# Nanobody substitutions against a bacterial polymerase nucleotidyl transferase domain-containing protein

Target, a polymerase nucleotidyl transferase domain-containing protein from bacteria: MLDLRPKDLTLLHDLIARHLPPAVAVWAYGSRVNGDAHDGSDLDVVLRGPDLQALPTGVASRFREALTDSNLPIFVDVHDWALLPASFHPRILTRYEVVRPGLAEAVAA

Starting nanobody, numbered sequentially along the chain: ELQLVESGGGLVQAGGSLTVSCAASGRISSIDIMAWSRQAPGKERELVAGINRGDFTKYADTVKGRFTISRDNAKNTLYLQMNSLKPEDTAMYYCAALLLENVVSYKWELYWGQGTQVTVSG

Modelled complex:
Amino acid sequence: MLDLRPKDLTLLHDLIARHLPPAVAVWAYGSRVNGDAHDGSDLDVVLRGPDLQALPTGVASRFREALTDSNLPIFVDVHDWALLPASFHPRILTRYEVVRPGLAEAVAA
Amino acid sequence: ELQLVESGGGLVQAGGSLTVSCAASGRISSIDIMAWSRQAPGKERELVAGINRGDFTKYADTVKGRFTISRDNAKNTLYLQMNSLKPEDTAMYYCAALLLENVVSYKWELYWGQGTQVTVSG
Repeated sequence: MLDLRPKDLTLLHDLIARHLPPAVAVWAYGSRVNGDAHDGSDLDVVLRGPDLQALPTGVASRFREALTDSNLPIFVDVHDWALLPASFHPRILTRYEVVRPGLAEAVAA
Repeated sequence: ELQLVESGGGLVQAGGSLTVSCAASGRISSIDIMAWSRQAPGKERELVAGINRGDFTKYADTVKGRFTISRDNAKNTLYLQMNSLKPEDTAMYYCAALLLENVVSYKWELYWGQGTQVTVSG
């Protein structure tokens, strides 16, 4: 369960819907998923592109800028799955929330 | 709640063009992604194209350069412009919408229309 207020969840989903291509899945991990969060905790997010390849230049940075310019009261720490060290992937896979599935995933389900 | 109604399908000769449409009504403000899928007889349903609220798109490799997805927000209508049609494009074309049913439970739902038939002869 993602530990955010309903207002913040709504704003986050609006930003995702406006700024991230349909092929990009959005996962949350870290303290706001593990039950260890407090009001000031960052939100850890990883973006997963098609075939888990690196996102095109500008996609992650424009999304970070949109988050920064928004009314979200917390910092969202955005990573590209493909650019994380491979040793970090199992840690995310241990516990995560799917904030938005990628279009291919949604259609296959 | 959310209703999707496709139209514009028909019979067209190879090399021709056709536009199919999908009118959305109901809970349209909750829609994250809209998409077109297709299913030919004896084949699995295949994603053709998708578009988000910011007009970012995704196309299947088999249609890239020939098909264009677009939307008209004033009419709540999704379009698929299909050019240079081939017999292998023959399929039932389905409109789909992905929306967040419940933000607290993270319940994503995919709604489907009834489909419109596109038949490419020759």

All complexes here are computer models, and the binding outcomes are predicted from them rather than measured.

## A35Y

Should we expect A35Y to leave binding intact, or change it?

The prediction is a change for the worse. In the binder's CDR1, Ala35 touches target Leu103. Tyrosine also reaches target Val107, but binder Leu110 and Trp112 lose that residue, and binder Arg53 loses its backbone hydrogen bond to target Ala17. The ring probably crowds out useful neighbors, and Ala35 stays.

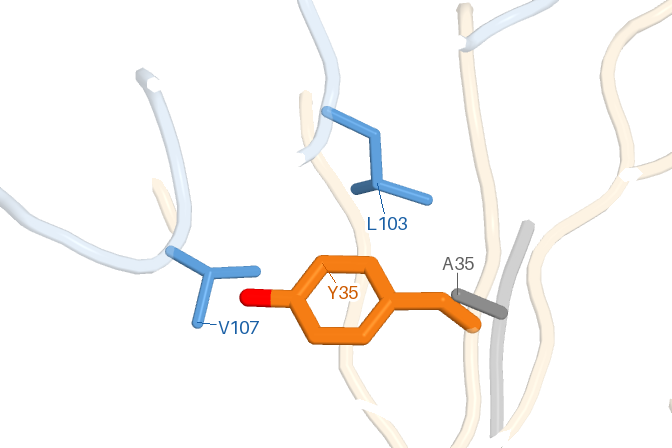
A35Y, with the old side chain gray, the new one orange, and target Leu103 and Val107 blue. Only one of the repeated predictions is pictured each time, with dashes for its possible hydrogen bonds; only those that persist from model to model count as bonds in the text.

## L110D

Does L110D reduce the binder's predicted affinity?

Yes, sharply. Leu110, in the binder's CDR3, rests against Val107 on a target helix. The aspartate candidate has no reliable bound model, so its contacts are unknown, but a charge is plausibly a poor partner for valine's hydrocarbon side chain. The starting design stands.

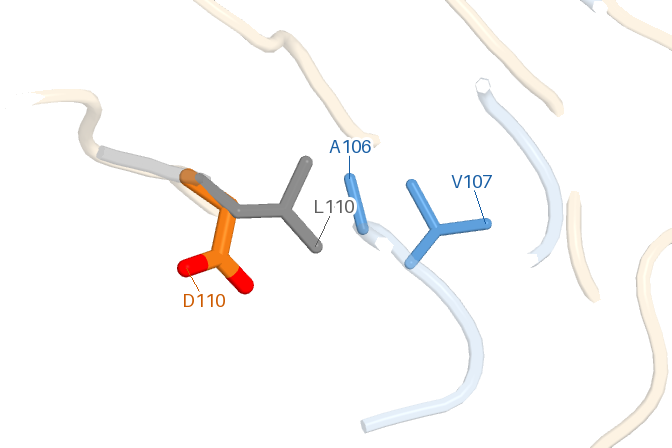
L110D beside target Ala106 and Val107.

## N52Y

Does binding survive N52Y intact?

No, it is predicted to weaken greatly. The binder's CDR2 residue Asn52 hydrogen-bonds to the target backbone at Ala17 and Leu20 and touches target Pro22. The candidate cannot be placed with confidence. Tyrosine likely cannot reproduce the compact amide's bonds, and Asn52 is retained.

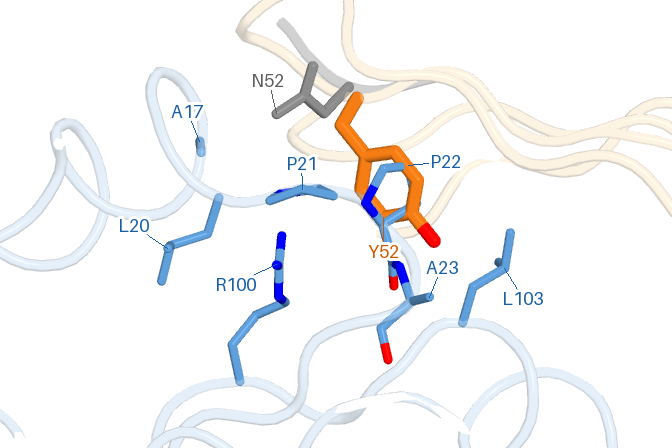
N52Y laid onto the earlier design's pose, with target residues including Ala17, Leu20 and Pro22.

## D32S

Should the D32S candidate bind worse than the best design so far?

No, it is expected to bind better. Asp32, in the binder's CDR1, touches target Ala17 and forms a salt bridge with target Arg100. Serine trades these for a hydrogen bond to Arg100. A small neutral group may fit more easily and cost less to strip of water than a carboxylate. D32S is carried forward.

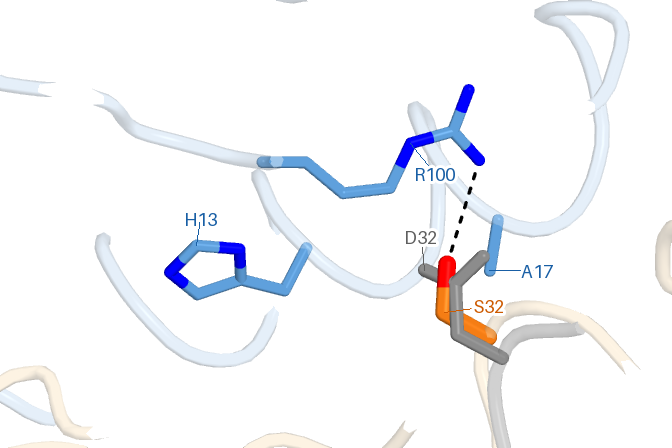
D32S with target His13, Ala17 and Arg100.

## N52W

Is N52W a downgrade from the best design so far?

Yes, a large predicted downgrade. Tryptophan removes the amide through which binder Asn52 bonds to the target backbone, and no dependable complex emerges. As with tyrosine, a bulky ring seems unsuited to so close an approach to the main chain. Asn52 stays.

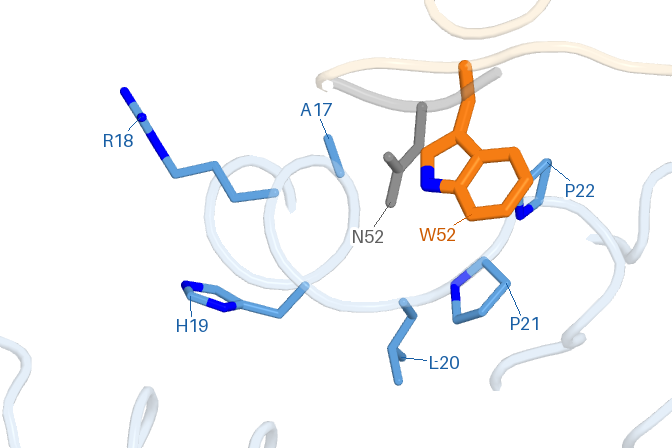
N52W alongside the target stretch from Ala17 to Pro22.

## S32Y

Should we expect S32Y to preserve binding, or alter it?

Predicted binding becomes far worse. Binder Ser32 hydrogen-bonds to target Arg100, whereas the tyrosine candidate's placement is too uncertain to interpret. Both side chains carry a hydroxyl, which suggests that size is the problem. Serine is kept.

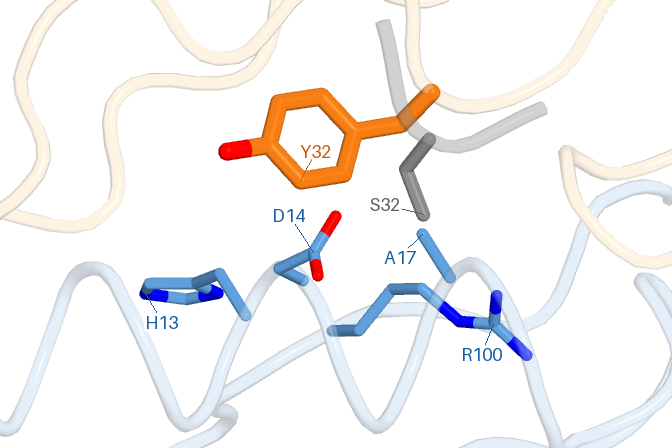
S32Y near target His13, Asp14, Ala17 and Arg100.

## R53S

Does R53S lower affinity for the target?

No, computed affinity stays about the same. Arg53, in the binder's CDR2, lies against target Ala17 and Arg18. Serine gives up that packing but keeps the backbone-to-backbone hydrogen bond with Ala17. Removing a positive charge beside target Arg18 may offset the loss. The substitution is not adopted.

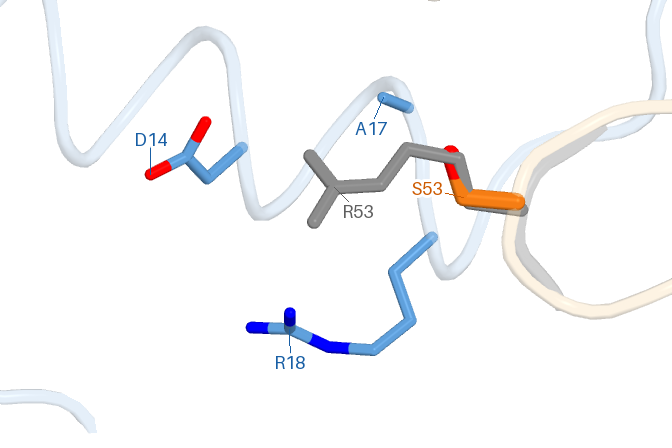
R53S with target Asp14, Ala17 and Arg18.

## Y106S

Does binding come through Y106S intact?

Yes, and the prediction improves greatly. Tyr106, in the binder's CDR3, contacts target Leu2, Leu9 and Val99. Serine keeps only Val99 of these and adds a hydrogen bond to target His13, while binder Val104 gains contact with target Met1. The smaller residue may let the loop settle more favorably. Y106S joins D32S.

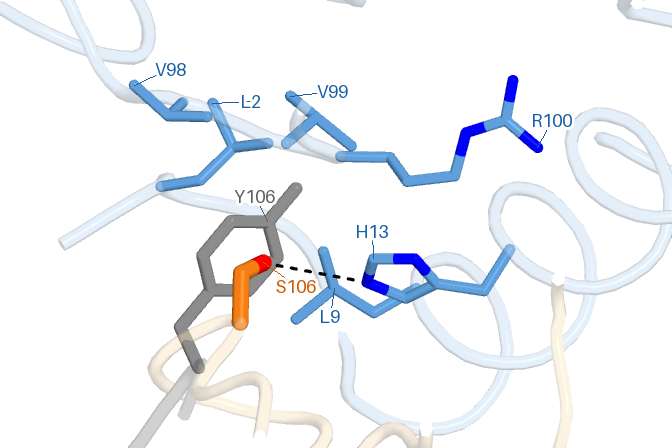
Y106S among target residues including Leu2, Leu9, His13 and Val99.

## I33T

Should the I33T candidate bind less well than the best design so far?

Yes, far less well by prediction. Ile33, in the binder's CDR1, touches target Pro22, Arg100 and Leu103. Threonine loses the Arg100 contact, and binder Ser32 loses its hydrogen bond there, although binder Leu47 gains target Ala104. Isoleucine's larger nonpolar surface probably suits this patch and helps position the arginine. Ile33 remains.

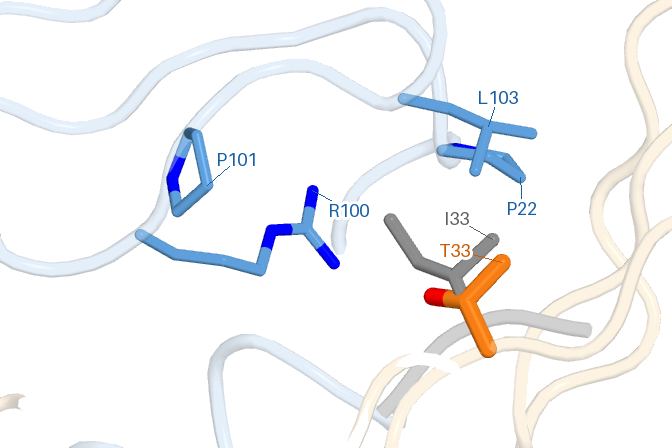
I33T with target Pro22, Arg100, Pro101 and Leu103.

## A35F

Does A35F count as a step down from the best design so far?

Yes, modeled binding is weaker. Binder Ala35 meets only target Leu103, while phenylalanine extends to target Val107, which binder Leu110 and Trp112 then no longer touch. Tyrosine does the same, pointing to the ring's bulk as the likely cause. Alanine is retained.

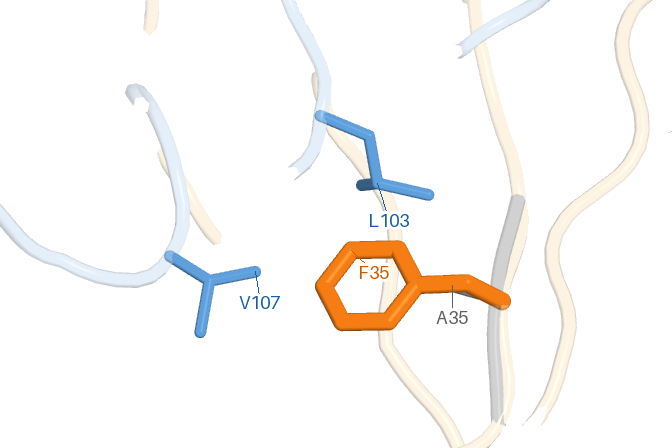
A35F beside target Leu103 and Val107.

## W108Y

Should we expect W108Y to leave binding as it is, or change it?

The predicted change is for the better. Trp108, in the binder's CDR3, lies against target His13, Val99, Arg100 and Pro101 and hydrogen-bonds to the Val99 backbone. Tyrosine lets go of Val99, keeps the others and hydrogen-bonds to His13. Its hydroxyl may suit the histidine while its ring preserves enough packing. W108Y is carried forward.

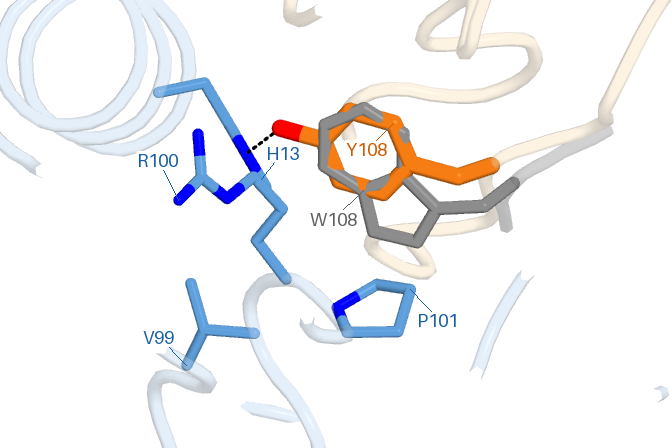
W108Y with target His13, Val99, Arg100 and Pro101.

## G50L

Does G50L reduce the binder's affinity?

Yes, predicted affinity falls. Gly50, in the binder's CDR2, only grazes target Pro22 and Leu103, and leucine makes fuller contact with both. Binder Asn52 and Phe56 gain contacts too, but binder Ala35, Asn52 and Leu98 lose packing against target Leu103, Ala17 and Ala106, respectively. The added bulk appears to shift the surrounding interface. Gly50 stays.

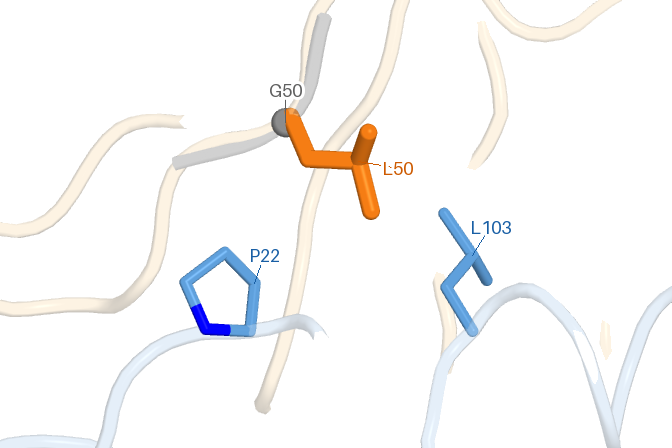
G50L next to target Pro22 and Leu103.

## N52D

Does binding hold up under N52D?

No, it weakens in the prediction. Like binder Asn52, aspartate touches target Ala17 and Pro22, but the hydrogen bonds to the target's Ala17 and Leu20 backbone disappear. So does the bond from binder Ser32 to target Arg100. Aspartate has a similar shape but cannot donate to backbone carbonyls, which likely explains the loss. Asn52 is kept.

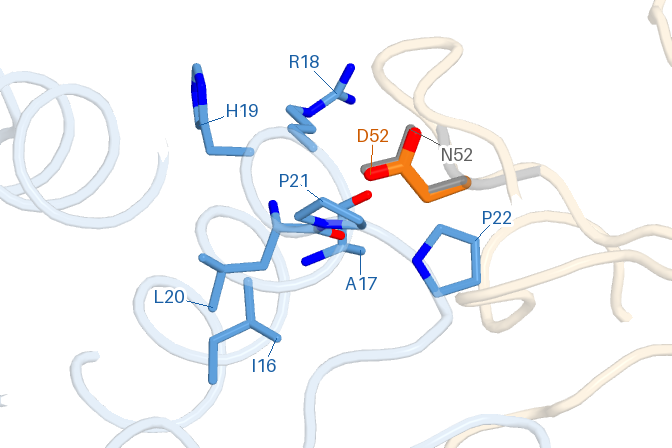
N52D alongside the target stretch from Ile16 to Pro22.

## F56L

Should the F56L candidate bind worse than the best design so far?

No, it is expected to bind about as well. Phe56, in the binder's CDR2, contacts target Pro21 and Arg62. Leucine touches target His19, Leu20 and Pro21, and binder Asn52 gains a hydrogen bond to the target's Arg18 backbone. These exchanges seem to balance, and Phe56 stays.

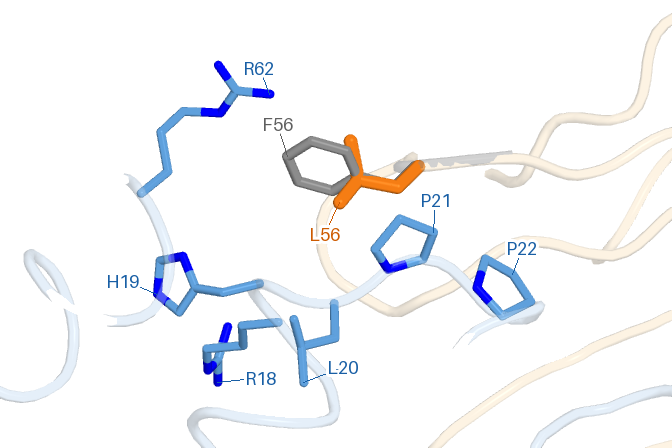
F56L with target Arg18 through Pro22, and Arg62.

## F56N

Should F56N be considered a downgrade from the best design so far?

No, it is essentially a lateral move in predicted binding. Asparagine keeps binder Phe56's contact with target Pro21 and drops target Arg62. Together with leucine, this suggests that neither the ring nor the Arg62 contact matters much. F56N is not taken forward.

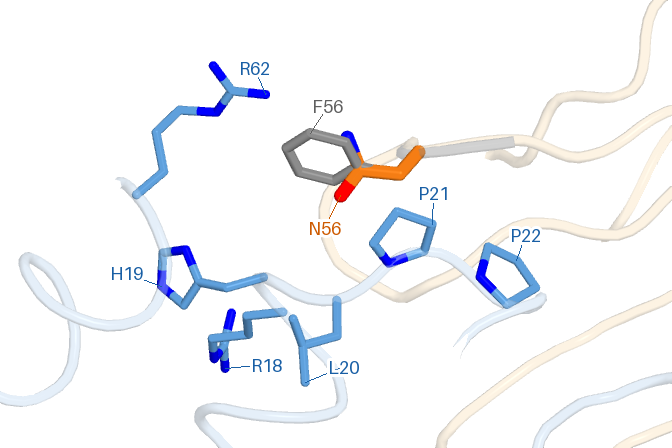
F56N near target residues including Pro21 and Arg62.

## L100Q

Should we expect L100Q to leave binding intact, or shift it?

Computed binding shifts for the worse. Leu100, in the binder's CDR3, touches target His13, as does glutamine, so that contact alone does not explain the result. Farther along, binder Val103 loses target Leu9 and Thr10, and binder Val104 loses target Met1. Leucine may help hold the loop in place, and it is retained.

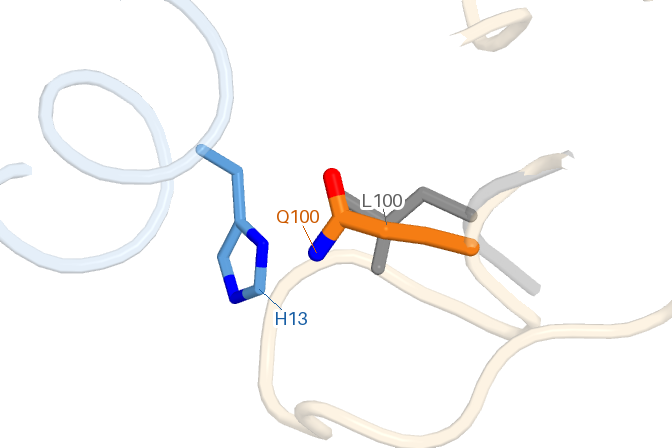
L100Q beside target His13.

## D32S/Y106S/W108Y

The best design overall carries D32S/Y106S/W108Y and is predicted to bind far better than the starting nanobody, with a confidently modeled interface.

Its sequence: ELQLVESGGGLVQAGGSLTVSCAASGRISSISIMAWSRQAPGKERELVAGINRGDFTKYADTVKGRFTISRDNAKNTLYLQMNSLKPEDTAMYYCAALLLENVVSSKYELYWGQGTQVTVSG

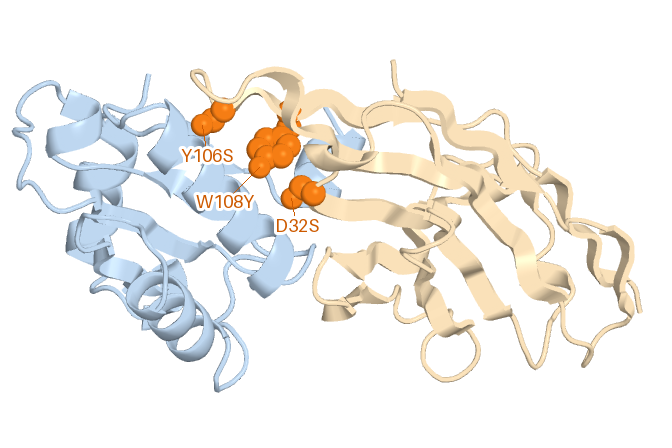
The whole final complex, with the target pale blue, the binder pale orange and the D32S/Y106S/W108Y side chains as orange spheres.

## What this target wants from a binder

Around target His13 and Arg100, the predictions favor neutral hydrogen-bonding partners of suitable size: serine at binder positions 32 and 106, and tyrosine at 108. At the target backbone of Ala17 and Leu20, they favor the compact donor amide of binder Asn52.

They also favor nonpolar side chains at binder Ile33, against target Pro22, Arg100 and Leu103; at binder Leu100, against target His13; and at binder Leu110, against target Val107. Binder positions 35 and 50 do best when small, while 53 and 56 tolerate the replacements tried.

The binder changes they disfavor are aromatic rings at 32, 35 or 52, leucine at 50, negative charge at 32, 52 or 110, and polar replacements at 33 or 100. Extra contacts at one position offer little predicted benefit when they cost neighboring residues their own.